The target was a STAS/SEC14 domain-containing protein from Rhodocyclus. Its binding site comprised two helical stretches and neighboring loops.

Target sequence: MILTDRQPHRVEVTVLGEFELADFKQFETLFDEVLAGDAPVDLYFDLRGMAGFTVDVAWEEVVFSRQHGKDFRRIAVIAEHRWEAWAVWLTKLSAQAELRVFADEEGARGWLAGAL

Starting minibinder, 84 residues: SSSDKQVEKLVKLIEKVDDDPEDIEILLEVVERFAFFMDPGGKKKIRDALERLLERLERKDDKSDEIKEVIERIAKLIKELGNN

Predicted structure:
Amino acid sequence: MILTDRQPHRVEVTVLGEFELADFKQFETLFDEVLAGDAPVDLYFDLRGMAGFTVDVAWEEVVFSRQHGKDFRRIAVIAEHRWEAWAVWLTKLSAQAELRVFADEEGARGWLAGAL
Amino acid sequence: SSSDKQVEKLVKLIEKVDDDPEDIEILLEVVERFAFFMDPGGKKKIRDALERLLERLERKDDKSDEIKEVIERIAKLIKELGNN
């Protein structure tokens, strides 16, 4: 499941347990709403509570990233070691977005706020 | 396990993918997302399914440049999965 928070020009997602297709669809709906306000959009993903993700989520993420390749500014990912390779791999899908992996919320929020 | 279920789903997707190069490219990106997490048995199942896909594409009479590119990518991925 996911927890979401909407900010102006930013979508925040915390993943808890399995990241499933229903969760990704919930994220897409929120992303579309924030994008309608003004592009580009920042993303914040906290993956520290993620147990895994499904093949249909990976498929949907690939399609979504190809559809929105110019709609991202910064993508902050908070991840433990096991998920760092997956987060870095996402950078291959968005040539215009900056993606960084962080150990905690403070680093991620500081970077998204434009510091650094 | 949850990992075994994802391997079975992925094998089915590889077996059922059409010959559209764009659909195959999406599929290969999905495979790459899972390769890090698979044990040797799961990697073998995915590799075997990719080999069957490769054989199907290689039998095509009129290969576009895009099909030739995905054939090369599949062959590379098969090799990468065999090294781990």
């Amino acid at each position: 499941m996911i927890l979401t928070d909407r900010q102006p020009h930013r979508v925040e997602v915390t993943v808890l347990g399995e990241f499933e297709l229903a969760d990704f669809k919930q994220f897409e709906t929120l992303f579309d709403e924030v994008l309608a306000g003004d592009a580009p959009v920042d993303l914040y993903f906290d993956l520290r509570g993620m147990a895994g993700f499904t093949v249909d989520v990976a498929w949907e993420e690939v399609v979504f990233s190809r559809q929105h390749g110019k709609d991202f500014r910064r993508i902050a990912v908070i991840a433990e070691h096991r998920w760092e390779a997956w987060a870095v791999w996402l950078t291959k899908l968005s040539a215009q977005a900056e993606l960084r992996v962080f150990a905690d919320e403070e680093g991620a929020r500081g970077w998204l706020a434009g510091a650094l | 396990s949850s990992s075994d279920k994802q391997v079975e789903k992925l094998v089915k997707l590889i077996e059922k993918v059409d010959d559209d190069p764009e659909d195959i490219e999406i599929l290969l990106e999905v495979v790459e997302r899972f390769a890090f997490f698979m044990d040797p048995g799961g990697k073998k199942k995915i590799r075997d399914a990719l080999e069957r896909l490769l054989e199907r594409l290689e039998r095509k009479d009129d290969k576009s440049d895009e099909i030739k590119e995905v054939i090369e990518r599949i062959a590379k991925l098969i090799k990468e999965l065999g090294n781990n």

Target residues F53, V55, W59, V62, W83, W86 and W89 offered nonpolar surface, with charged D56 and R66 nearby. Below, residues numbered 53 or higher belong to the target, and lower numbers to the binder. Nothing was measured experimentally; all structures and outcomes were computational predictions.

## Mutant 1

K to H at position 9 and E to D at 25 replaced residues salt-bridged to D56 and R66, respectively. When these were modeled, the complex was essentially unaffected, so the start remained the working design. H9 rested against V55 and D25 only grazed R66, suggesting that neither bridge was essential.

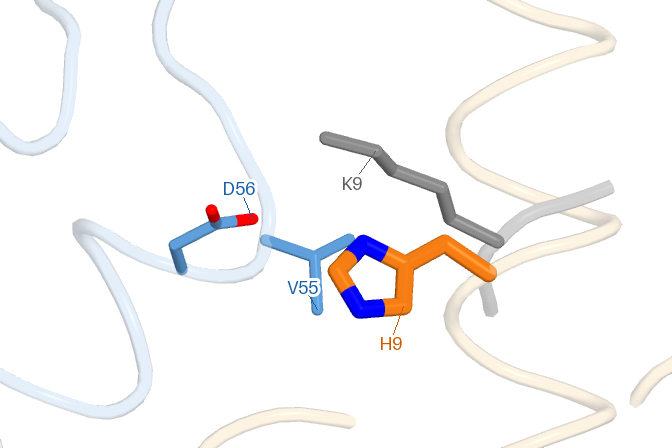
K to H at position 9, with the old side chain gray, the new one orange, and target V55 and D56 blue. These views use one predicted model apiece and draw its polar contacts as dashes; the text goes by what most predictions agree on, which may be fewer bonds.

## Mutant 2

L to F at position 10, I to Y at 26, R to Y at 33 and F to A at 34 altered residues touching V55, W59, W86 and F53, among others. The binder was predicted to be far less potent. No reliable pose emerged, leaving the cause unclear.

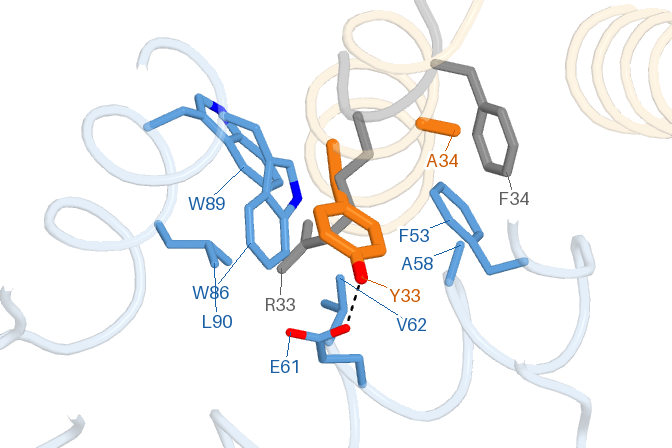
R to Y at position 33 and F to A at 34, near target F53 and W86.

## Mutant 3

Q to E at position 6 accompanied R to I at 33. Q6, in helix 1, had touched T54 and V55; R33, in helix 2, had lain against A58, V62, W86 and W89 while salt-bridging E61. Modeling placed the pair far above the working design, and it was adopted.

E6 kept its predecessor's contacts, including a hydrogen bond to the V55 backbone. I33 nestled against F53, W86 and W89. This aromatic patch probably suited a hydrocarbon better than a charge, although neither mutation was tested alone.

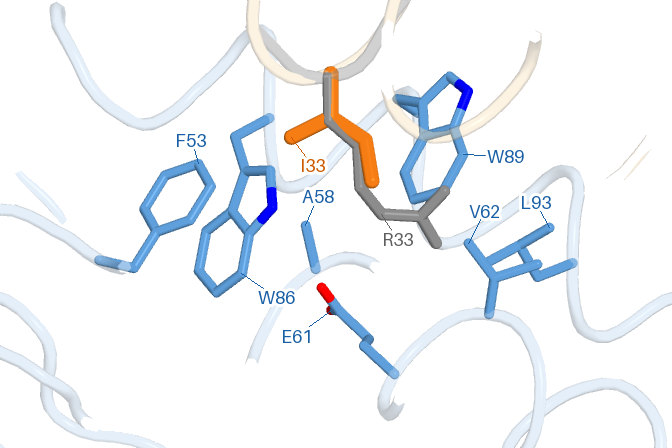
R to I at position 33, among target F53, E61, W86 and W89.

## Mutant 4

E to A at position 6, L to E at 27, and F to M at both 36 and 37 changed partners of V55, W59, A85 and W83, respectively. The modeled complex was greatly destabilized. A6 lost the backbone hydrogen bond, E27 set a charge against W59, and M37 retained only F53. Any of these could have contributed.

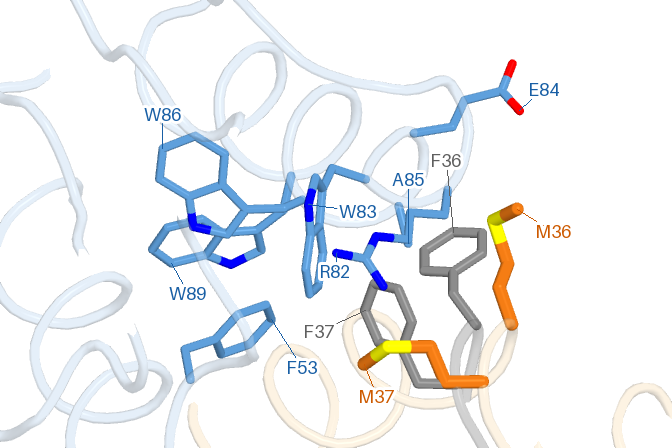
F to M at positions 36 and 37, near target F53, W83, A85 and W86.

## Mutant 5

L to Y at position 10 and L to I at 27 replaced leucines touching V55 and W59. Predicted potency fell sharply. The binder could not be placed with confidence, so crowding by tyrosine was only a possible explanation.

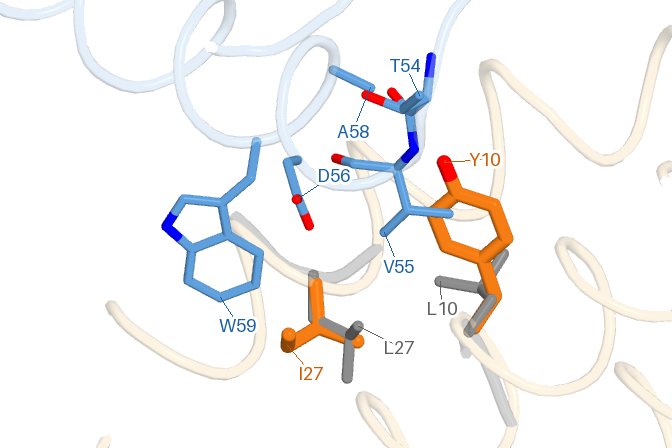
L to Y at position 10 and L to I at 27, overlaid on the earlier pose beside target V55 and W59.

## Mutant 6

L to I at position 10 came with F to L at 34. Both old residues touched V55, and F34 also reached F53, T54 and A58. The computed ranking fell below the working design. L34 lost T54, and I33 lost W86, perhaps because even conservative shape changes disturbed neighboring packing.

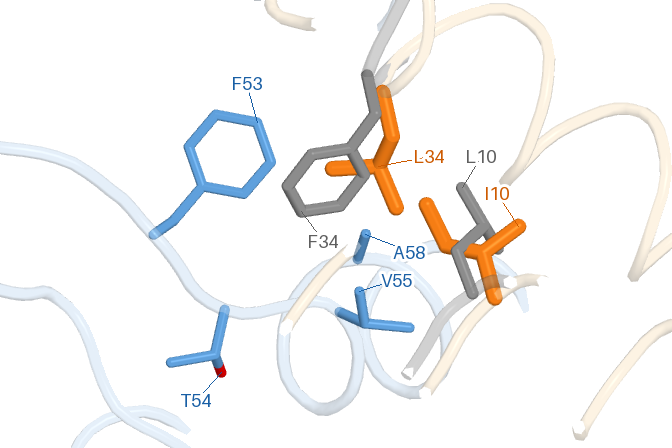
F to L at position 34 and L to I at 10, near target F53 and V55.

## Mutant 7

S to F at position 2 changed a loop residue without a steady partner, and D to L at 23 changed one that grazed W59. The modeled complex was stabilized, and both mutations were carried forward. F2 only brushed F53, as L23 did W59. Nonpolar groups may have suited these aromatic edges, but such faint contacts explained little.

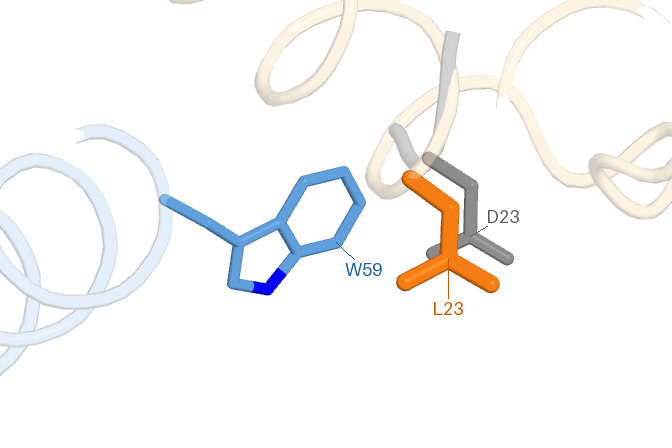
D to L at position 23, beside target W59.

## Mutant 8

K to R at position 9 and F to M at 37 altered a salt bridge to D56 and packing against F53 and W83. The binder was predicted to be less potent. R9 lost the bridge, while M37 kept both partners, though possibly fitting them less well than a flat ring.

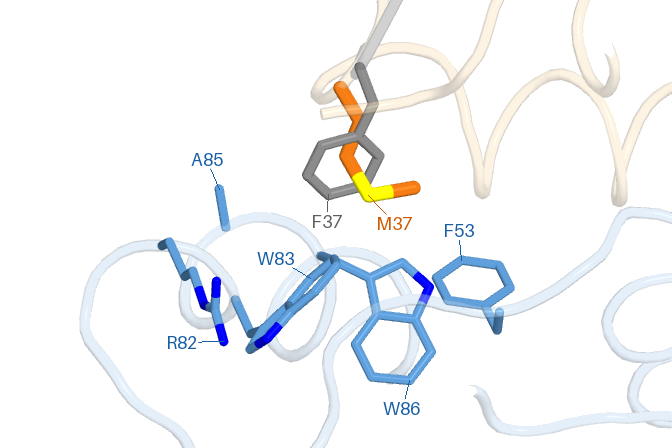
F to M at position 37, near target F53 and W83.

## Mutant 9

V to Y at position 30 joined F to S at 37. V30 had touched A58 and W59, and F37 had touched F53 and W83. Modeling ranked this mutant far below the working design. The binder shifted, with Y30 meeting A58, V62 and W86, and S37 finding no lasting partner. Both added bulk and lost packing plausibly mattered.

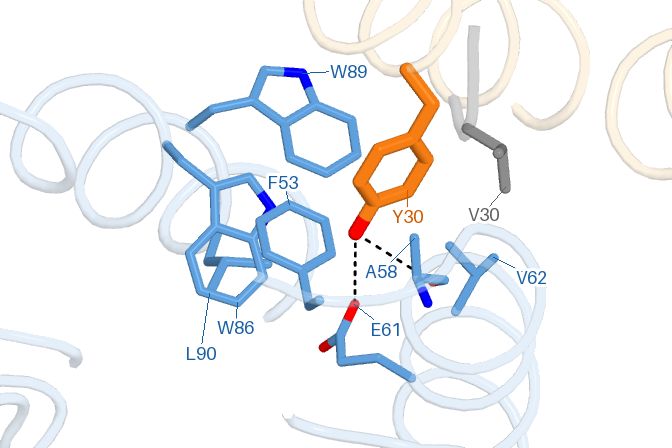
V to Y at position 30, near target A58, V62 and W86.

## Mutant 10

L to F at position 23 accompanied E to D at 29. L23 had skimmed W59, while E29 had touched V62 and L93 and shared a backbone hydrogen bond with W89. The modeled complex was destabilized. F23 stayed peripheral. The shorter D29 salt-bridged R66 but lost L93 and the hydrogen bond, apparently a poor exchange.

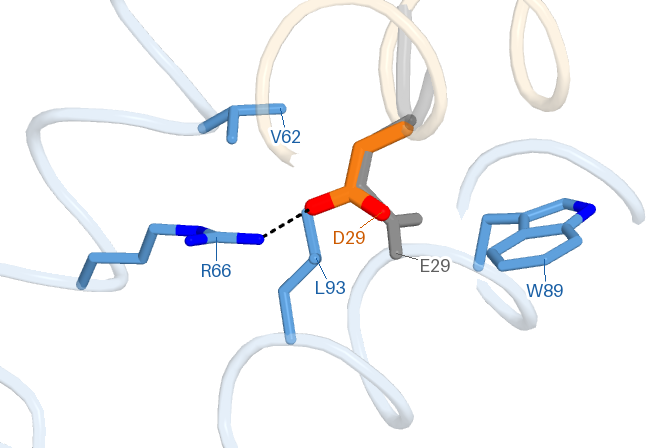
E to D at position 29, among target V62, R66, W89 and L93.

## Mutant 11

L to Y at position 27 and F to E at 34 replaced residues lying against W59 and the patch around V55. Predicted binding became far weaker. No dependable pose was found, though burying a carboxylate on that largely nonpolar patch would likely be costly.

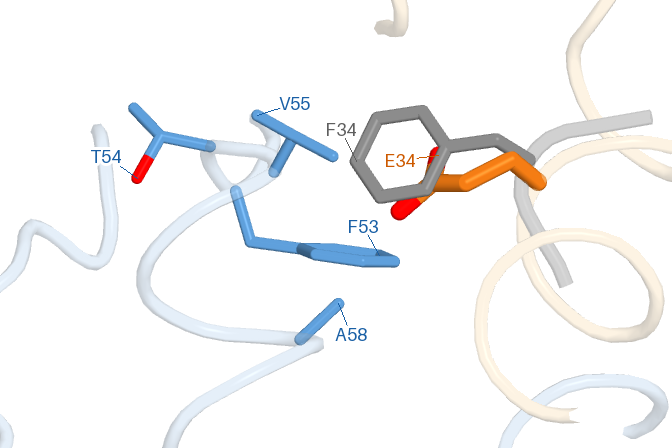
F to E at position 34, near target F53, V55 and A58.

## Mutant 12

E to Q at position 6 restored the original residue beside T54 and V55, while F to Y at 36 altered a contact with A85. The prediction placed the pair below the working design. Q6 kept the backbone hydrogen bond and Y36 still met A85, so the contacts did not explain the decline.

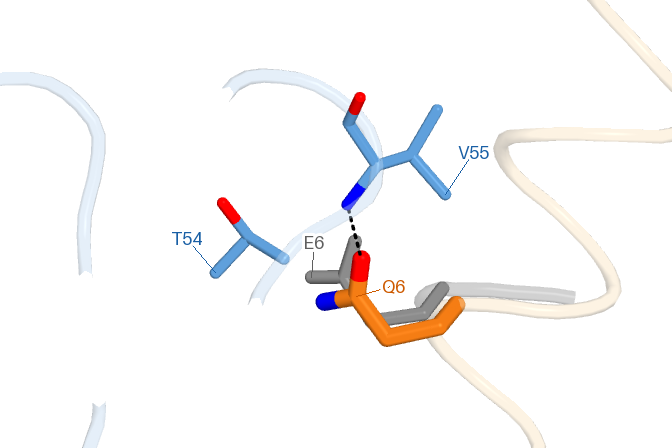
E to Q at position 6, beside target T54 and V55.

## Mutant 13

L to Y at position 10 and F to W at 34 enlarged residues touching V55. In the model, the complex was strongly destabilized. Both still reached V55, but E29 lost its bond to W89 and I33 lost W86. The larger rings may have displaced helix 2.

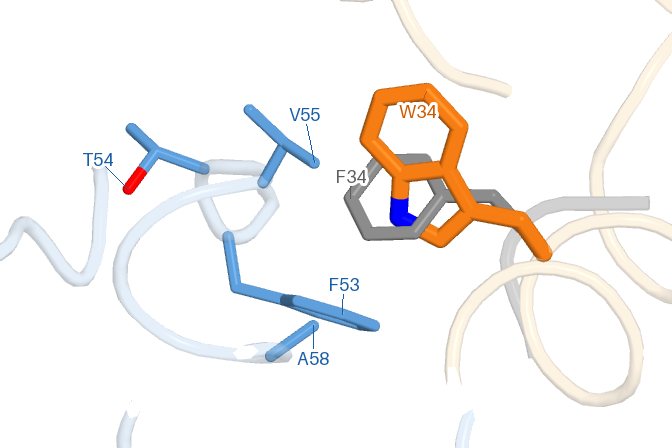
F to W at position 34, near target F53, V55 and A58.

## Mutant 14

This mutant combined L to Q at position 13, E to D at 25, V to S at 30 and F to Y at 37. L13 and E25 had grazed V55 and R66; V30 had covered A58 and W59, and F37 had met F53 and W83. Expected potency dropped steeply.

Y37 gained W86 packing and hydrogen bonds to the R82 and W86 backbones, but S30 scarcely reached the target. Lost nonpolar packing at position 30 may have outweighed those gains.

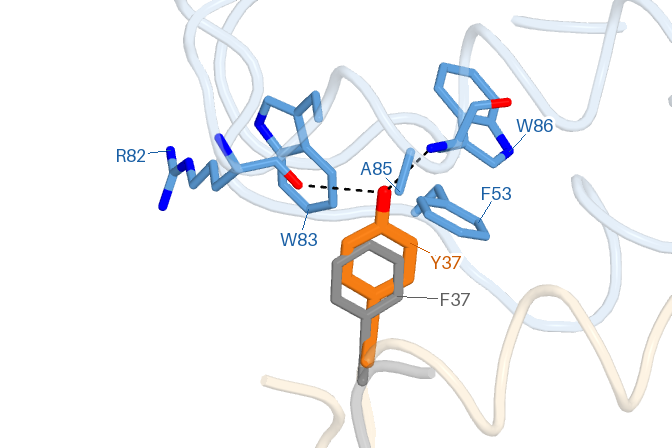
F to Y at position 37, near target F53, R82, W83 and W86.

## Mutant 15

I to T at position 33 and F to L at 37 changed residues that together engaged F53, W83, W86 and W89. Computation put the mutant far below the working design. Both new side chains touched only F53, suggesting that reaching the tryptophans mattered.

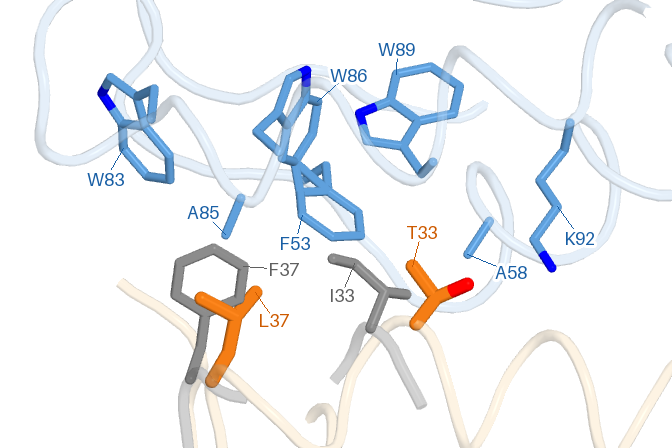
I to T at position 33 and F to L at 37, among target F53, W83, W86 and W89.

## Mutant 16

I to Q at position 26 came with I to F at 33. I26 had spanned W59, V62, V63 and R66, and I33 had met F53, W86 and W89. The modeled complex lost stability. Q26 hydrogen-bonded to R66 but left W59 and V63, while F33 traded W89 for A85. The new bond seemingly could not repay the lost packing.

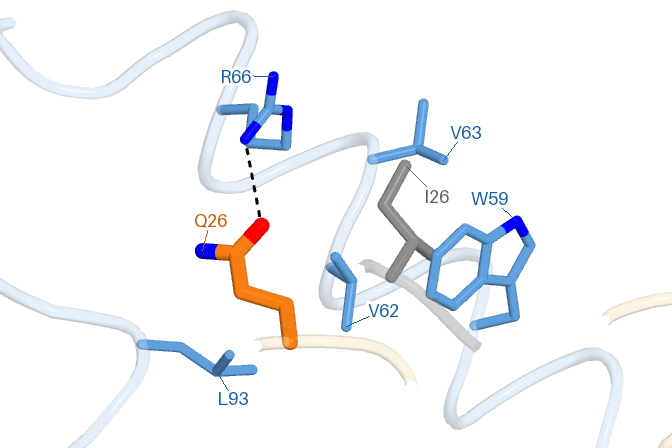
I to Q at position 26, near target W59, V62, V63 and R66.

## Mutant 17

I to V at position 26 and F to H at 34 altered the contacts around V62 and V55, respectively. The binder was predicted to be much less potent. V26 no longer reached V63. H34 hydrogen-bonded to the V55 backbone, but its polar ring may have suited the nonpolar surroundings poorly.

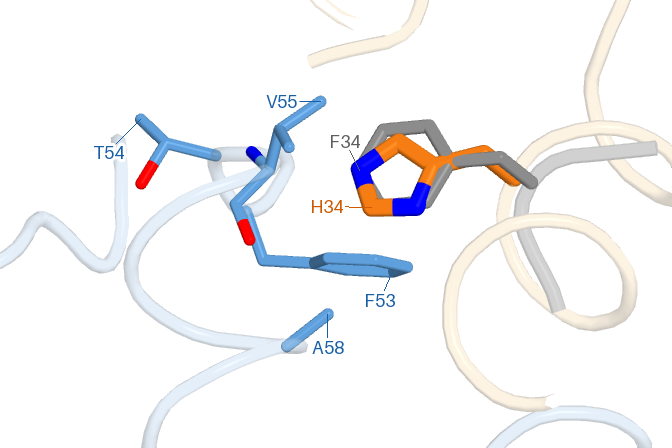
F to H at position 34, near target F53 and V55.

## Mutant 18

The mutations were L to A at position 10, E to R at 22, F to M at 34 and F to V at 36. L10 had touched V55, E22 had grazed R66, F34 had covered F53, T54, V55 and A58, and F36 had met A85. Modeling placed this mutant above the working design, and all four mutations were kept.

M34 lay against V55 alone, and the other three made only glancing contact, so added packing did not explain the gain. Smaller or more flexible side chains perhaps eased the fit, but no single mutation could be credited.

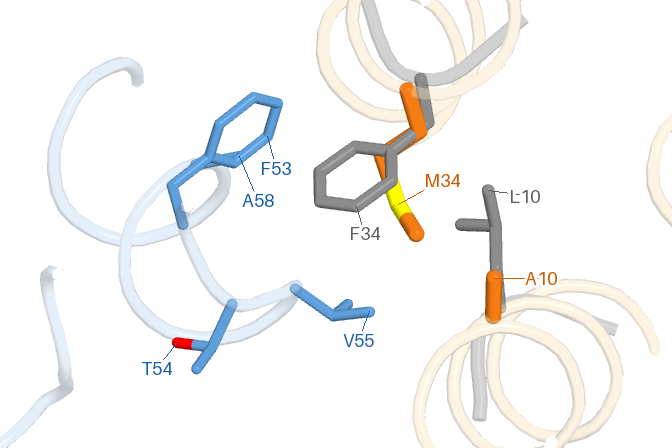
F to M at position 34 and L to A at 10, near target F53 and V55.

## The resulting design

Mutant 18 was the best overall, predicted to be far better than the start, with a confidently modeled interface.

Final sequence: SFSDKEVEKAVKLIEKVDDDPRLIEILLEVVEIMAVFMDPGGKKKIRDALERLLERLERKDDKSDEIKEVIERIAKLIKELGNN

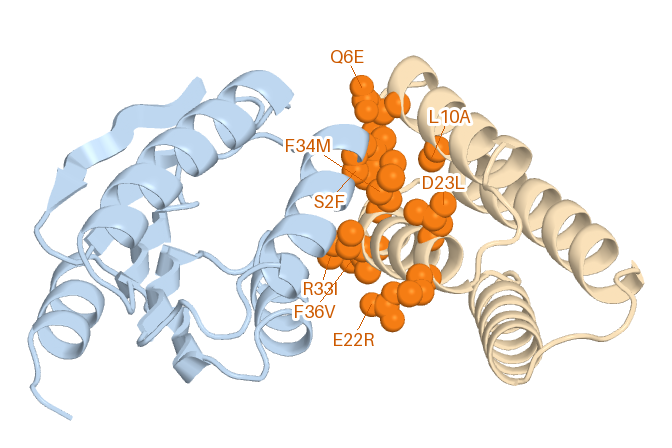
The final complex, with the target pale blue, the binder pale orange, and side chains differing from the start as orange spheres.

The predictions favored a nonpolar face on binder helix 2: I26, L27 and compact V30 around target W59, I33 against F53, W86 and W89, and aromatic F37 against F53 and W83. Polar support came from E6 at the V55 backbone and E29 at W89, while the K9 bridge to D56 appeared dispensable. Around V55, the preferred combination included small A10 and flexible, nonpolar M34; F2 and L23 helped as a pair at the edges.

Because mutations always came in groups, the warnings were tentative. The predictions disfavored aromatic bulk at binder positions 10 and 30, polar replacements at 26, 27, 30, 33 and 34, a shorter acid at 29, and loss of the ring at 37. Extra hydrogen bonds or salt bridges did not rescue mutants that gave up nonpolar packing.